# Design review: a minibinder for a Clostridium carrier domain-containing protein

The target is a carrier domain-containing protein from an unclassified Clostridium.

Target sequence: MEKDAKGKVMETTQDKVVKMIMEAMDSEISENEIREDTNLFEDLEIDSVTILDIVSRVEEEWEISLTDYPELLDEMETVSTFVAFLEKISGGE

Starting binder sequence: SRLRIMLLKYLLKLFFAAMHFVEQNADEKQQVRFTKALKKVAAEVNDGIKSGEIKSEKETKAAFKKALVKEAKEEGADPDILKEVIKVVDQQ

Folding the sequences together gives this model.
């Protein structure tokens, strides 16, 4: 996760996820509209096509297959649950 | 609104179950063909949910399977694998 004891000097998992959500939505939403407690389905009202785009971007970035995880959709409920899930399955990057 | 969200989540459940099966059981060429087909299926069913034409999980699954048969044939997907994917979708 972090490289040194002085703090975070690299992009966090949350930063990457927020960026991917913004990109999948064609930047129709700003960074400050996406918080850790933001619900992707209810608050952002994104559709299935956009969700699939986000998943594809994450799979490419982390070089993983999210289809291996039947709990994926429950974990994608909020930004924070999705970030925690990605950190768990990626071993902390 | 809540119905649409429930149906969109169900659509994604069907999609990921199908993709998982394909990733575990198909060679690279068939994986490409099924991925293309499944993405088209997801878009078509998503449109039906958004328009209100699809109003239940039963209707979502039926639309998914119908579109998958069509789109997989158009992509040249293996019919034996398609039969198994349909079984997986039915189990959801």
């Amino acid at each position: 996760m972090e490289k040194d004891a002085k703090g975070k000097v690299m992009e966090t998992t949350q930063d990457k996820v927020v960026k991917m959500i913004m990109e999948a939505m064609d930047s129709e939403i700003s960074e400050n509209e996406i918080r850790e407690d933001t619900n992707l389905f209810e608050d952002l009202e994104i559709d299935s096509v956009t969700i699939l785009d986000i998943v594809s971007r994450v799979e490419e970035e982390w070089e993983i297959s999210l289809t291996d995880y039947p709990e994926l959709l429950d974990e994608m409920e909020t930004v924070s649950t999705f970030v925690a899930f990605l950190e768990k399955i990626s071993g902390g990057e | 609104s809540r119905l649409r969200i429930m149906l969109l989540k169900y659509l994604l459940k069907l999609f990921f179950a199908a993709m998982h099966f394909v990733e575990q059981n198909a060679d690279e060429k068939q994986q490409v063909r099924f991925t293309k087909a499944l993405k088209k299926v997801a878009a078509e069913v998503n449109d039906g949910i958004k328009s209100g034409e699809i109003k239940s999980e039963k209707e979502t699954k039926a639309a998914f399977k119908k579109a998958l048969v069509k789109e997989a044939k158009e992509e040249g997907a293996d019919p034996d694998i398609l039969k198994e994917v349909i079984k997986v979708v039915d189990q959801q």

All structures and binding outcomes here are computed, not measured.

## N46R

The first candidate replaces Asn46, in the binder's second helix, with arginine. Asn46 hydrogen-bonds to target Ser48, including its backbone, and rests against Ser48 and Val49.

Predicted affinity decreases relative to the parent, the best design so far, which here is the starting binder. The complex cannot be modelled reliably, but arginine may be too long for the close polar contacts that asparagine makes.

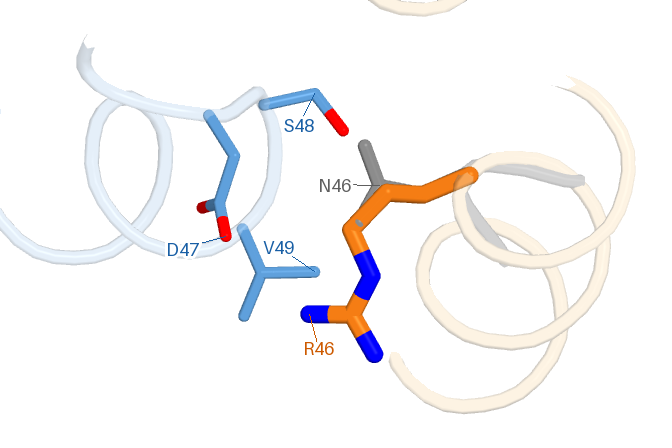
N46R near target Asp47, Ser48 and Val49, with the old side chain gray, the new one orange and target residues blue, as in all close-ups. Each close-up shows one of several predicted models, with close polar atoms joined by dashes; the text follows the consensus of the predictions, so the two can differ.

## F15P

Phe15, in the binder's first helix, lies against target Leu52. Following F15P, the complex shows impaired binding in the prediction.

No dependable binding arrangement emerges. Proline removes the aromatic surface and lacks the backbone NH that a helix needs, so it may both forfeit the contact and distort the main binding helix.

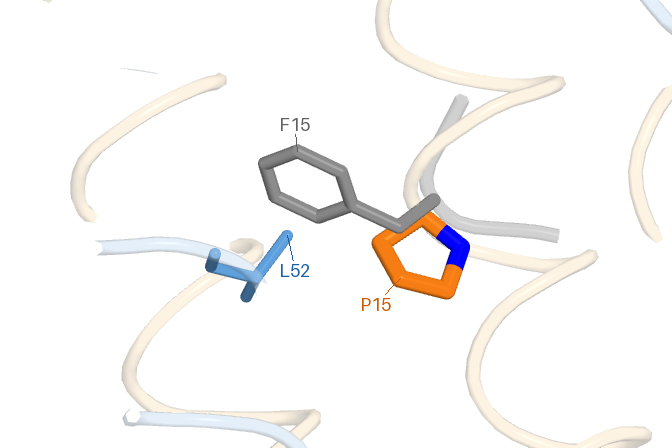
F15P beside target Leu52.

## H20F

Further along the first helix, binder His20 touches target Thr67 and Asp68, hydrogen-bonding to the former's backbone and to the latter. The predicted effect of H20F is to reduce binding.

The candidate's placement on the target is uncertain. Phenylalanine keeps a flat ring but has no ring nitrogens, which suggests that histidine's hydrogen bonding matters here.

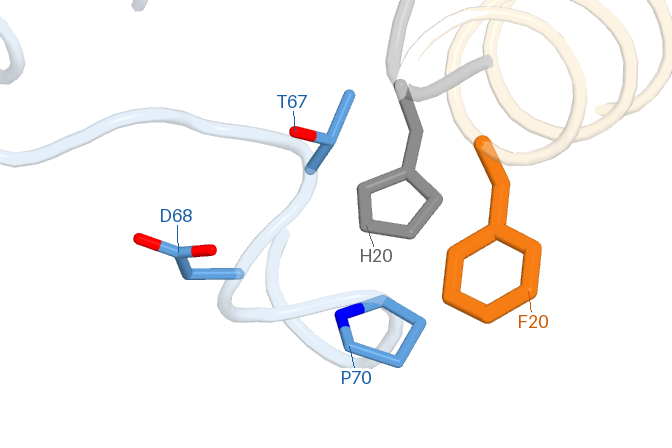
H20F with target Thr67, Asp68 and Pro70.

## L8N

Leu8, in the binder's first helix, only grazes target Asp47 and Ser48. Checked computationally, L8N looks like a large upgrade, and it becomes the parent.

Asn8 hydrogen-bonds to target Ser48 through both its backbone and its side chain. Binder Leu11 also comes to rest on Ser48, while His20 loses its contacts with target Asp68. The likely benefit is that a poorly engaged hydrophobic group gives way to an amide that can pair with the serine.

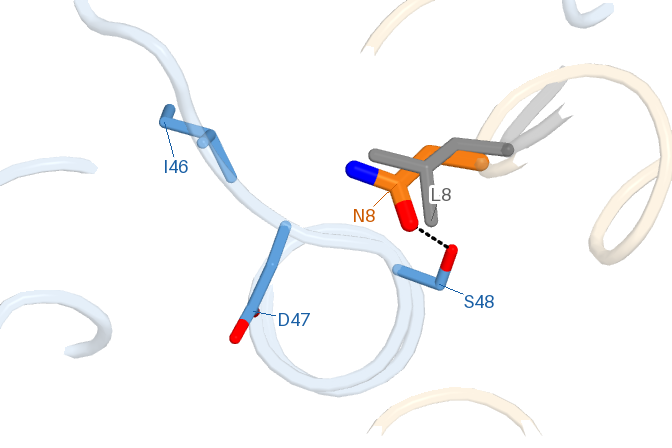
L8N with target Ile46, Asp47 and Ser48.

## F16L

Phe16, midway along the binder's first helix, spans target Leu52, Val55, Thr67, Leu72 and Leu73. With F16L, predicted affinity falls far below the parent's.

Leucine reaches only Leu72 and Leu73, and a new contact between binder His20 and target Thr67 does not compensate. Hydrophobic character alone seems insufficient: this broad patch probably needs the area of a ring.

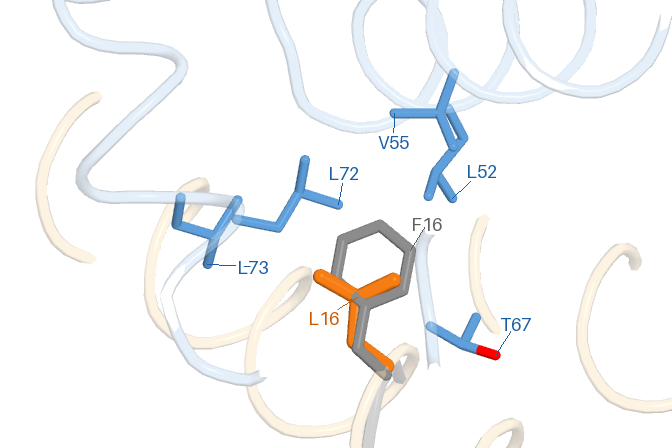
F16L among target Leu52, Val55, Thr67, Leu72 and Leu73.

## N8F

This candidate puts phenylalanine in place of binder Asn8, which hydrogen-bonds to target Ser48. Following the mutation, the modelled complex shows impaired binding.

Phe8 leans on Asp47 and Ser48 and keeps the backbone hydrogen bond, but cannot make the side-chain one. Binder Asn46 gains a bond to the Ser48 backbone, while Lys9 loses its salt bridge to target Glu77. Both leucine and phenylalanine trail asparagine, which points to a preference for a hydrogen-bonding side chain.

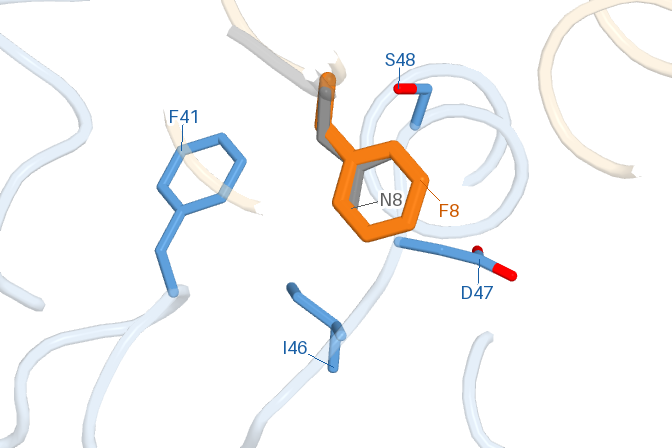
N8F with target Phe41, Ile46, Asp47 and Ser48.

## L12M

Leu12, in the binder's first helix, nestles among target Phe41, Ser48, Ile51, Leu52 and Leu73. What L12M does to predicted binding is reduce it sharply.

Methionine retains Ser48, Ile51 and Leu73 but lets go of Phe41 and Leu52. Its unbranched, flexible chain probably fills this mostly hydrophobic pocket less completely than leucine's forked tip.

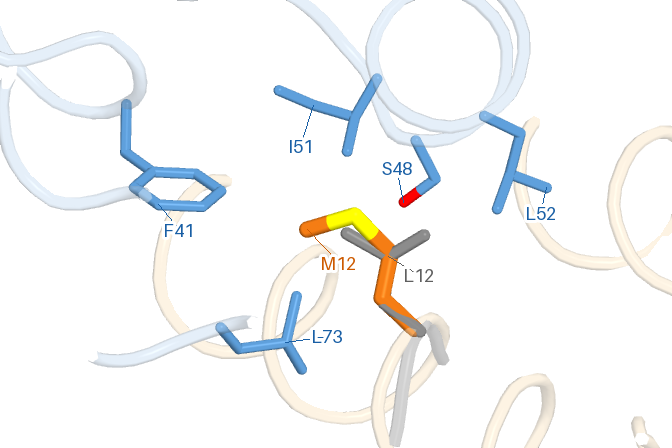
L12M among target Phe41, Ser48, Ile51, Leu52 and Leu73.

## N46Y

In the current parent, binder Asn46 hydrogen-bonds to target Asp47 and touches Asp47 and Val49. In silico, N46Y looks like a major downgrade.

Tyrosine lies against Asp47 without the hydrogen bond and loses Val49. Binder Arg4 gains a salt bridge to target Glu45, but the one between binder Lys9 and target Glu77 disappears. As with arginine, a larger side chain seems unable to put its polar group where asparagine does.

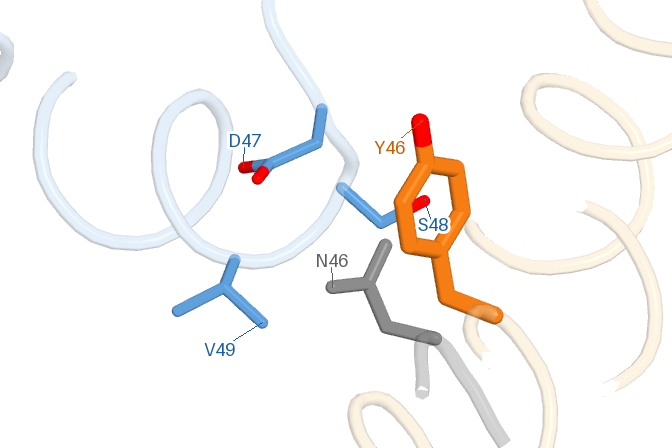
N46Y with target Asp47, Ser48 and Val49.

## H20E

Binder His20 now hydrogen-bonds to the backbone of target Thr67. Variant H20E has greatly decreased predicted affinity relative to the parent.

Glutamate makes no lasting contact with the target. A carboxylate cannot donate a hydrogen bond to a backbone carbonyl, and nearby target Asp68 may repel it. Together with H20F, this suggests that the position needs a donor.

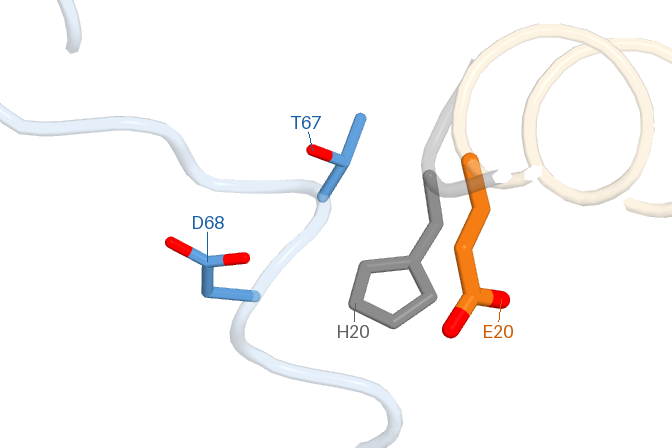
H20E beside target Thr67 and Asp68.

## E23I

Glu23, late in the binder's first helix, hydrogen-bonds to target Ser65 and Thr67 and rests on Thr67, although it sits near the like-charged Asp68. Following E23I, computed binding is severely impaired.

Isoleucine merely brushes Ser65 and Thr67, while binder Arg2 picks up a salt bridge to target Glu42. The lost hydrogen bonds apparently outweigh both that gain and any relief of charge repulsion.

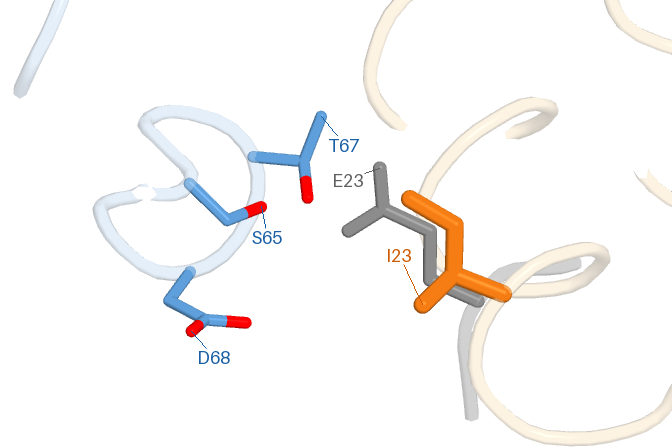
E23I with target Ser65, Thr67 and Asp68.

## K9S

Lys9, in the binder's first helix, lies against target Phe41 and forms a salt bridge with Glu77. K9S is predicted to reduce binding substantially.

The modelling yields no trustworthy complex. Lysine offers a hydrocarbon stem to the aromatic ring and a positive tip to the carboxylate, and short, neutral serine can probably replace neither.

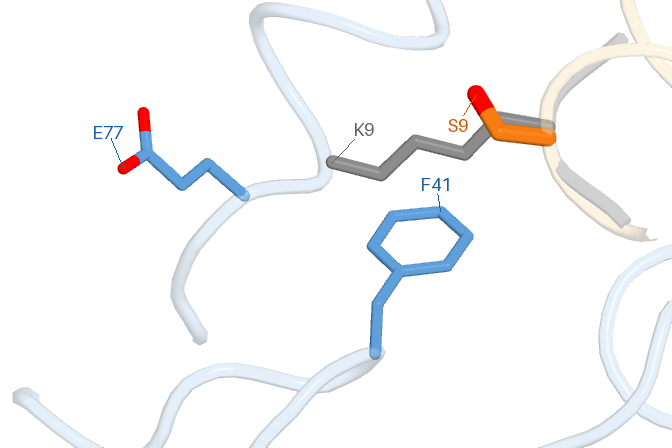
K9S with target Phe41 and Glu77.

## L12F

This mutation puts phenylalanine at binder Leu12, which contacts target Phe41, Ser48, Ile51, Leu52 and Leu73. Checked in silico, it looks like a steep downgrade.

The ring reaches Val55 and Leu72 but leaves Phe41 and Ser48. Binder Asn8 loses its side-chain bond to Ser48, and binder Phe16 trades target Leu52 for Tyr69. The extra bulk appears to unsettle its neighbours. Both replacements for Leu12 lose Phe41, suggesting that shape matters more than hydrophobicity alone.

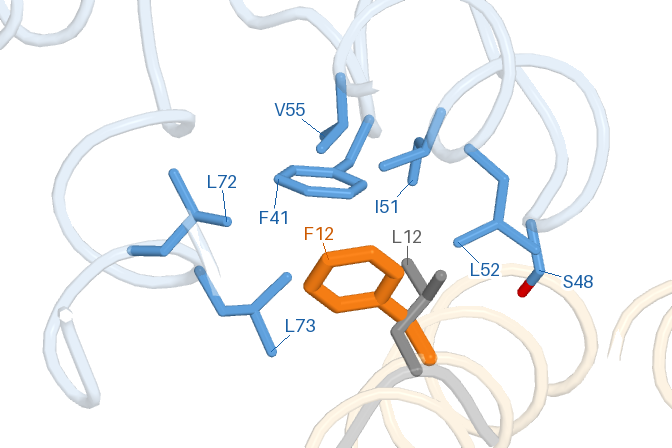
L12F among target Phe41, Ser48, Ile51, Leu52, Val55, Leu72 and Leu73.

## N46A

Alanine replaces binder Asn46, which hydrogen-bonds to target Asp47 and touches Val49. Predicted affinity is much lower than the parent's.

Ala46 makes only glancing contact with Ser48 and Val49. Since shrinking the residue hurts, as enlarging it does, crowding cannot be the whole explanation. The position probably needs a polar group at about asparagine's reach.

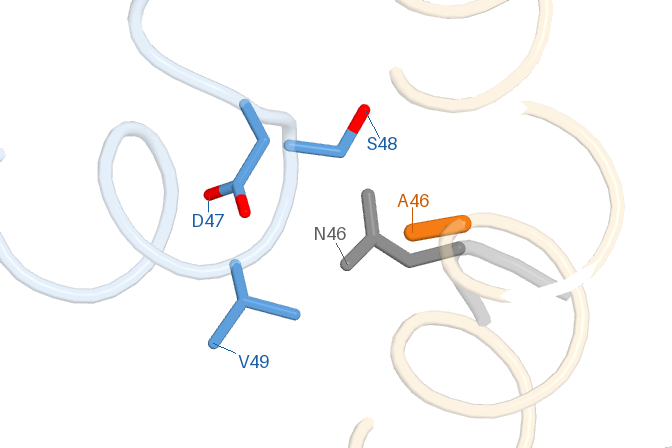
N46A with target Asp47, Ser48 and Val49.

## I5F

Ile5, near the start of the binder's first helix, sits against target Phe41 and Glu42. Following I5F, the complex shows far weaker predicted binding.

Phenylalanine touches the same residues, so the local contacts do not explain the drop. Elsewhere, binder Lys9 leaves target Glu77 for Leu73 and Asp74, His20 loses its bond to the target Thr67 backbone, and Glu23 stops resting on Thr67. The ring may shift the whole helix.

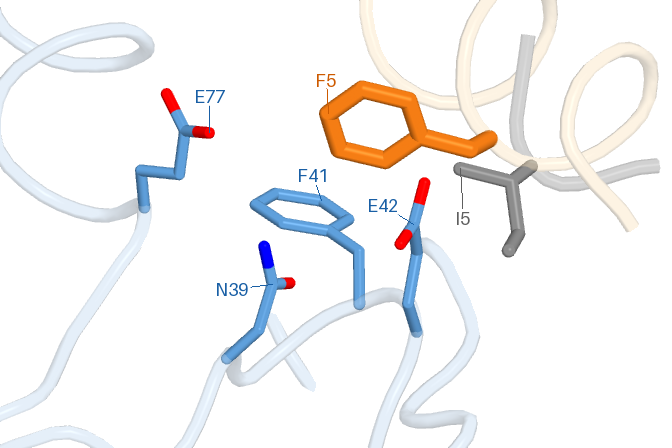
I5F with target Asn39, Phe41, Glu42 and Glu77.

## M19R

Met19, in the binder's first helix, rests on target Thr67. The predicted effect of M19R is to improve binding, so this candidate becomes the parent, with L8N retained.

Arginine keeps the Thr67 contact and adds a salt bridge to target Glu59. Binder His20 also settles against Thr67, while Glu23 no longer leans on it. The long stem plausibly does methionine's job while delivering a positive charge to a previously unused carboxylate.

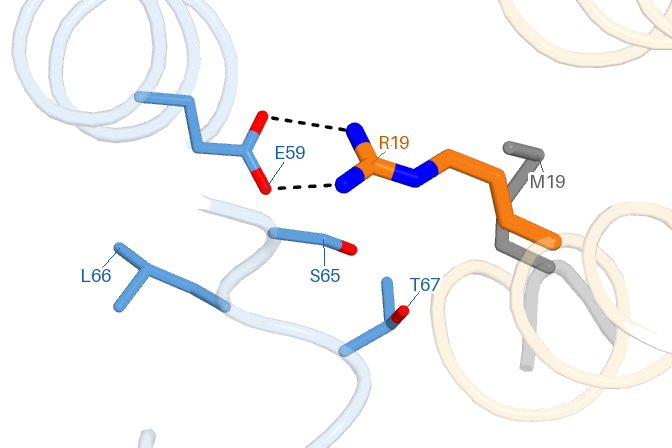
M19R with target Glu59, Ser65, Leu66 and Thr67.

## E28P

Glu28, in the binder's second helix, has no persistent contact with the target. Checked computationally, E28P looks like a wash, and it is not carried forward.

Proline makes no lasting contact either. Unlike position 15, this site lies away from the interface and near the start of a helix, where proline is generally easier to accommodate.

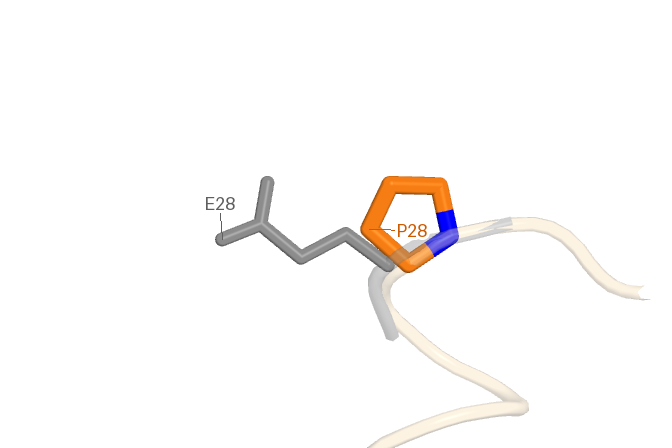
E28P, with no target residue close enough to draw.

## K9G

Glycine replaces binder Lys9, which still touches target Phe41 and pairs with Glu77. Predicted affinity decreases relative to the parent.

Gly9 loses both interactions and only skims Leu73. Glycine can also destabilize a helix, but the drop with serine suggests that the missing lysine contacts are the shared cause.

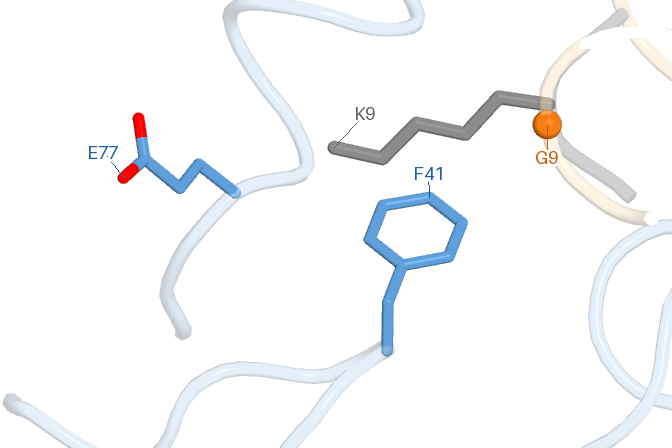
K9G with target Phe41 and Glu77.

## E74K

Glu74, in the binder's third helix, makes no sustained contact with the target. Following E74K, predicted binding is essentially unchanged, and the parent stays.

Lysine also stays clear of the target. Although the target is acidic, added positive charge seems to do little without a partner in reach.

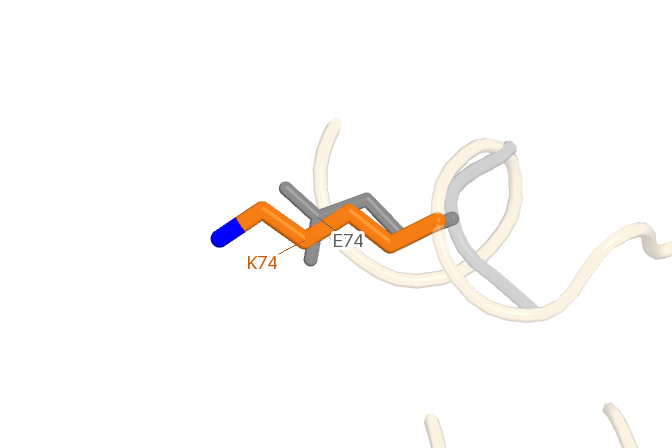
E74K, with no target residue close enough to draw.

## What this target wants from a binder

The best design overall is L8N+M19R. It is predicted to bind far better than the starting binder, with a confidently modelled interface.

Final binder sequence: SRLRIMLNKYLLKLFFAARHFVEQNADEKQQVRFTKALKKVAAEVNDGIKSGEIKSEKETKAAFKKALVKEAKEEGADPDILKEVIKVVDQQ

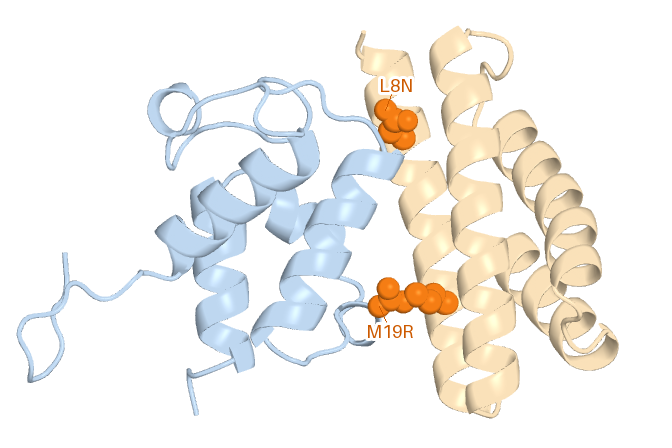
The final complex, with the target pale blue, the binder pale orange and the side chains that differ from the start as orange spheres.

The predictions favor a well-fitted hydrophobic centre on the binder's first helix. That means leucine at 12, between target Phe41, Ile51, Leu52 and Leu73, and phenylalanine at 16, over Leu52, Val55, Thr67 and Leu72. Binder Ile5 covers target Phe41 and Glu42, and Phe15 covers Leu52, though the proline result cannot separate that contact from helix integrity.

Around this centre, they favor polar side chains matched to specific partners. Binder Asn8 and Asn46 supply compact amides to target Ser48 and Asp47. Binder His20 bonds to the target Thr67 backbone, and Glu23 to Ser65 and Thr67. Long, positive side chains suit positions 9 and 19, where lysine reaches target Glu77 and arginine reaches Glu59.

The predictions argue against reshaping binder positions 5, 12 or 16, shortening Lys9, or putting proline in the middle of the binding helix. They also disfavor hydrophobic replacements at 8, 20, 23 and 46, negative charge at 20, and arginine at 46. The mutations at 28 and 74, away from the target, offer no predicted gain.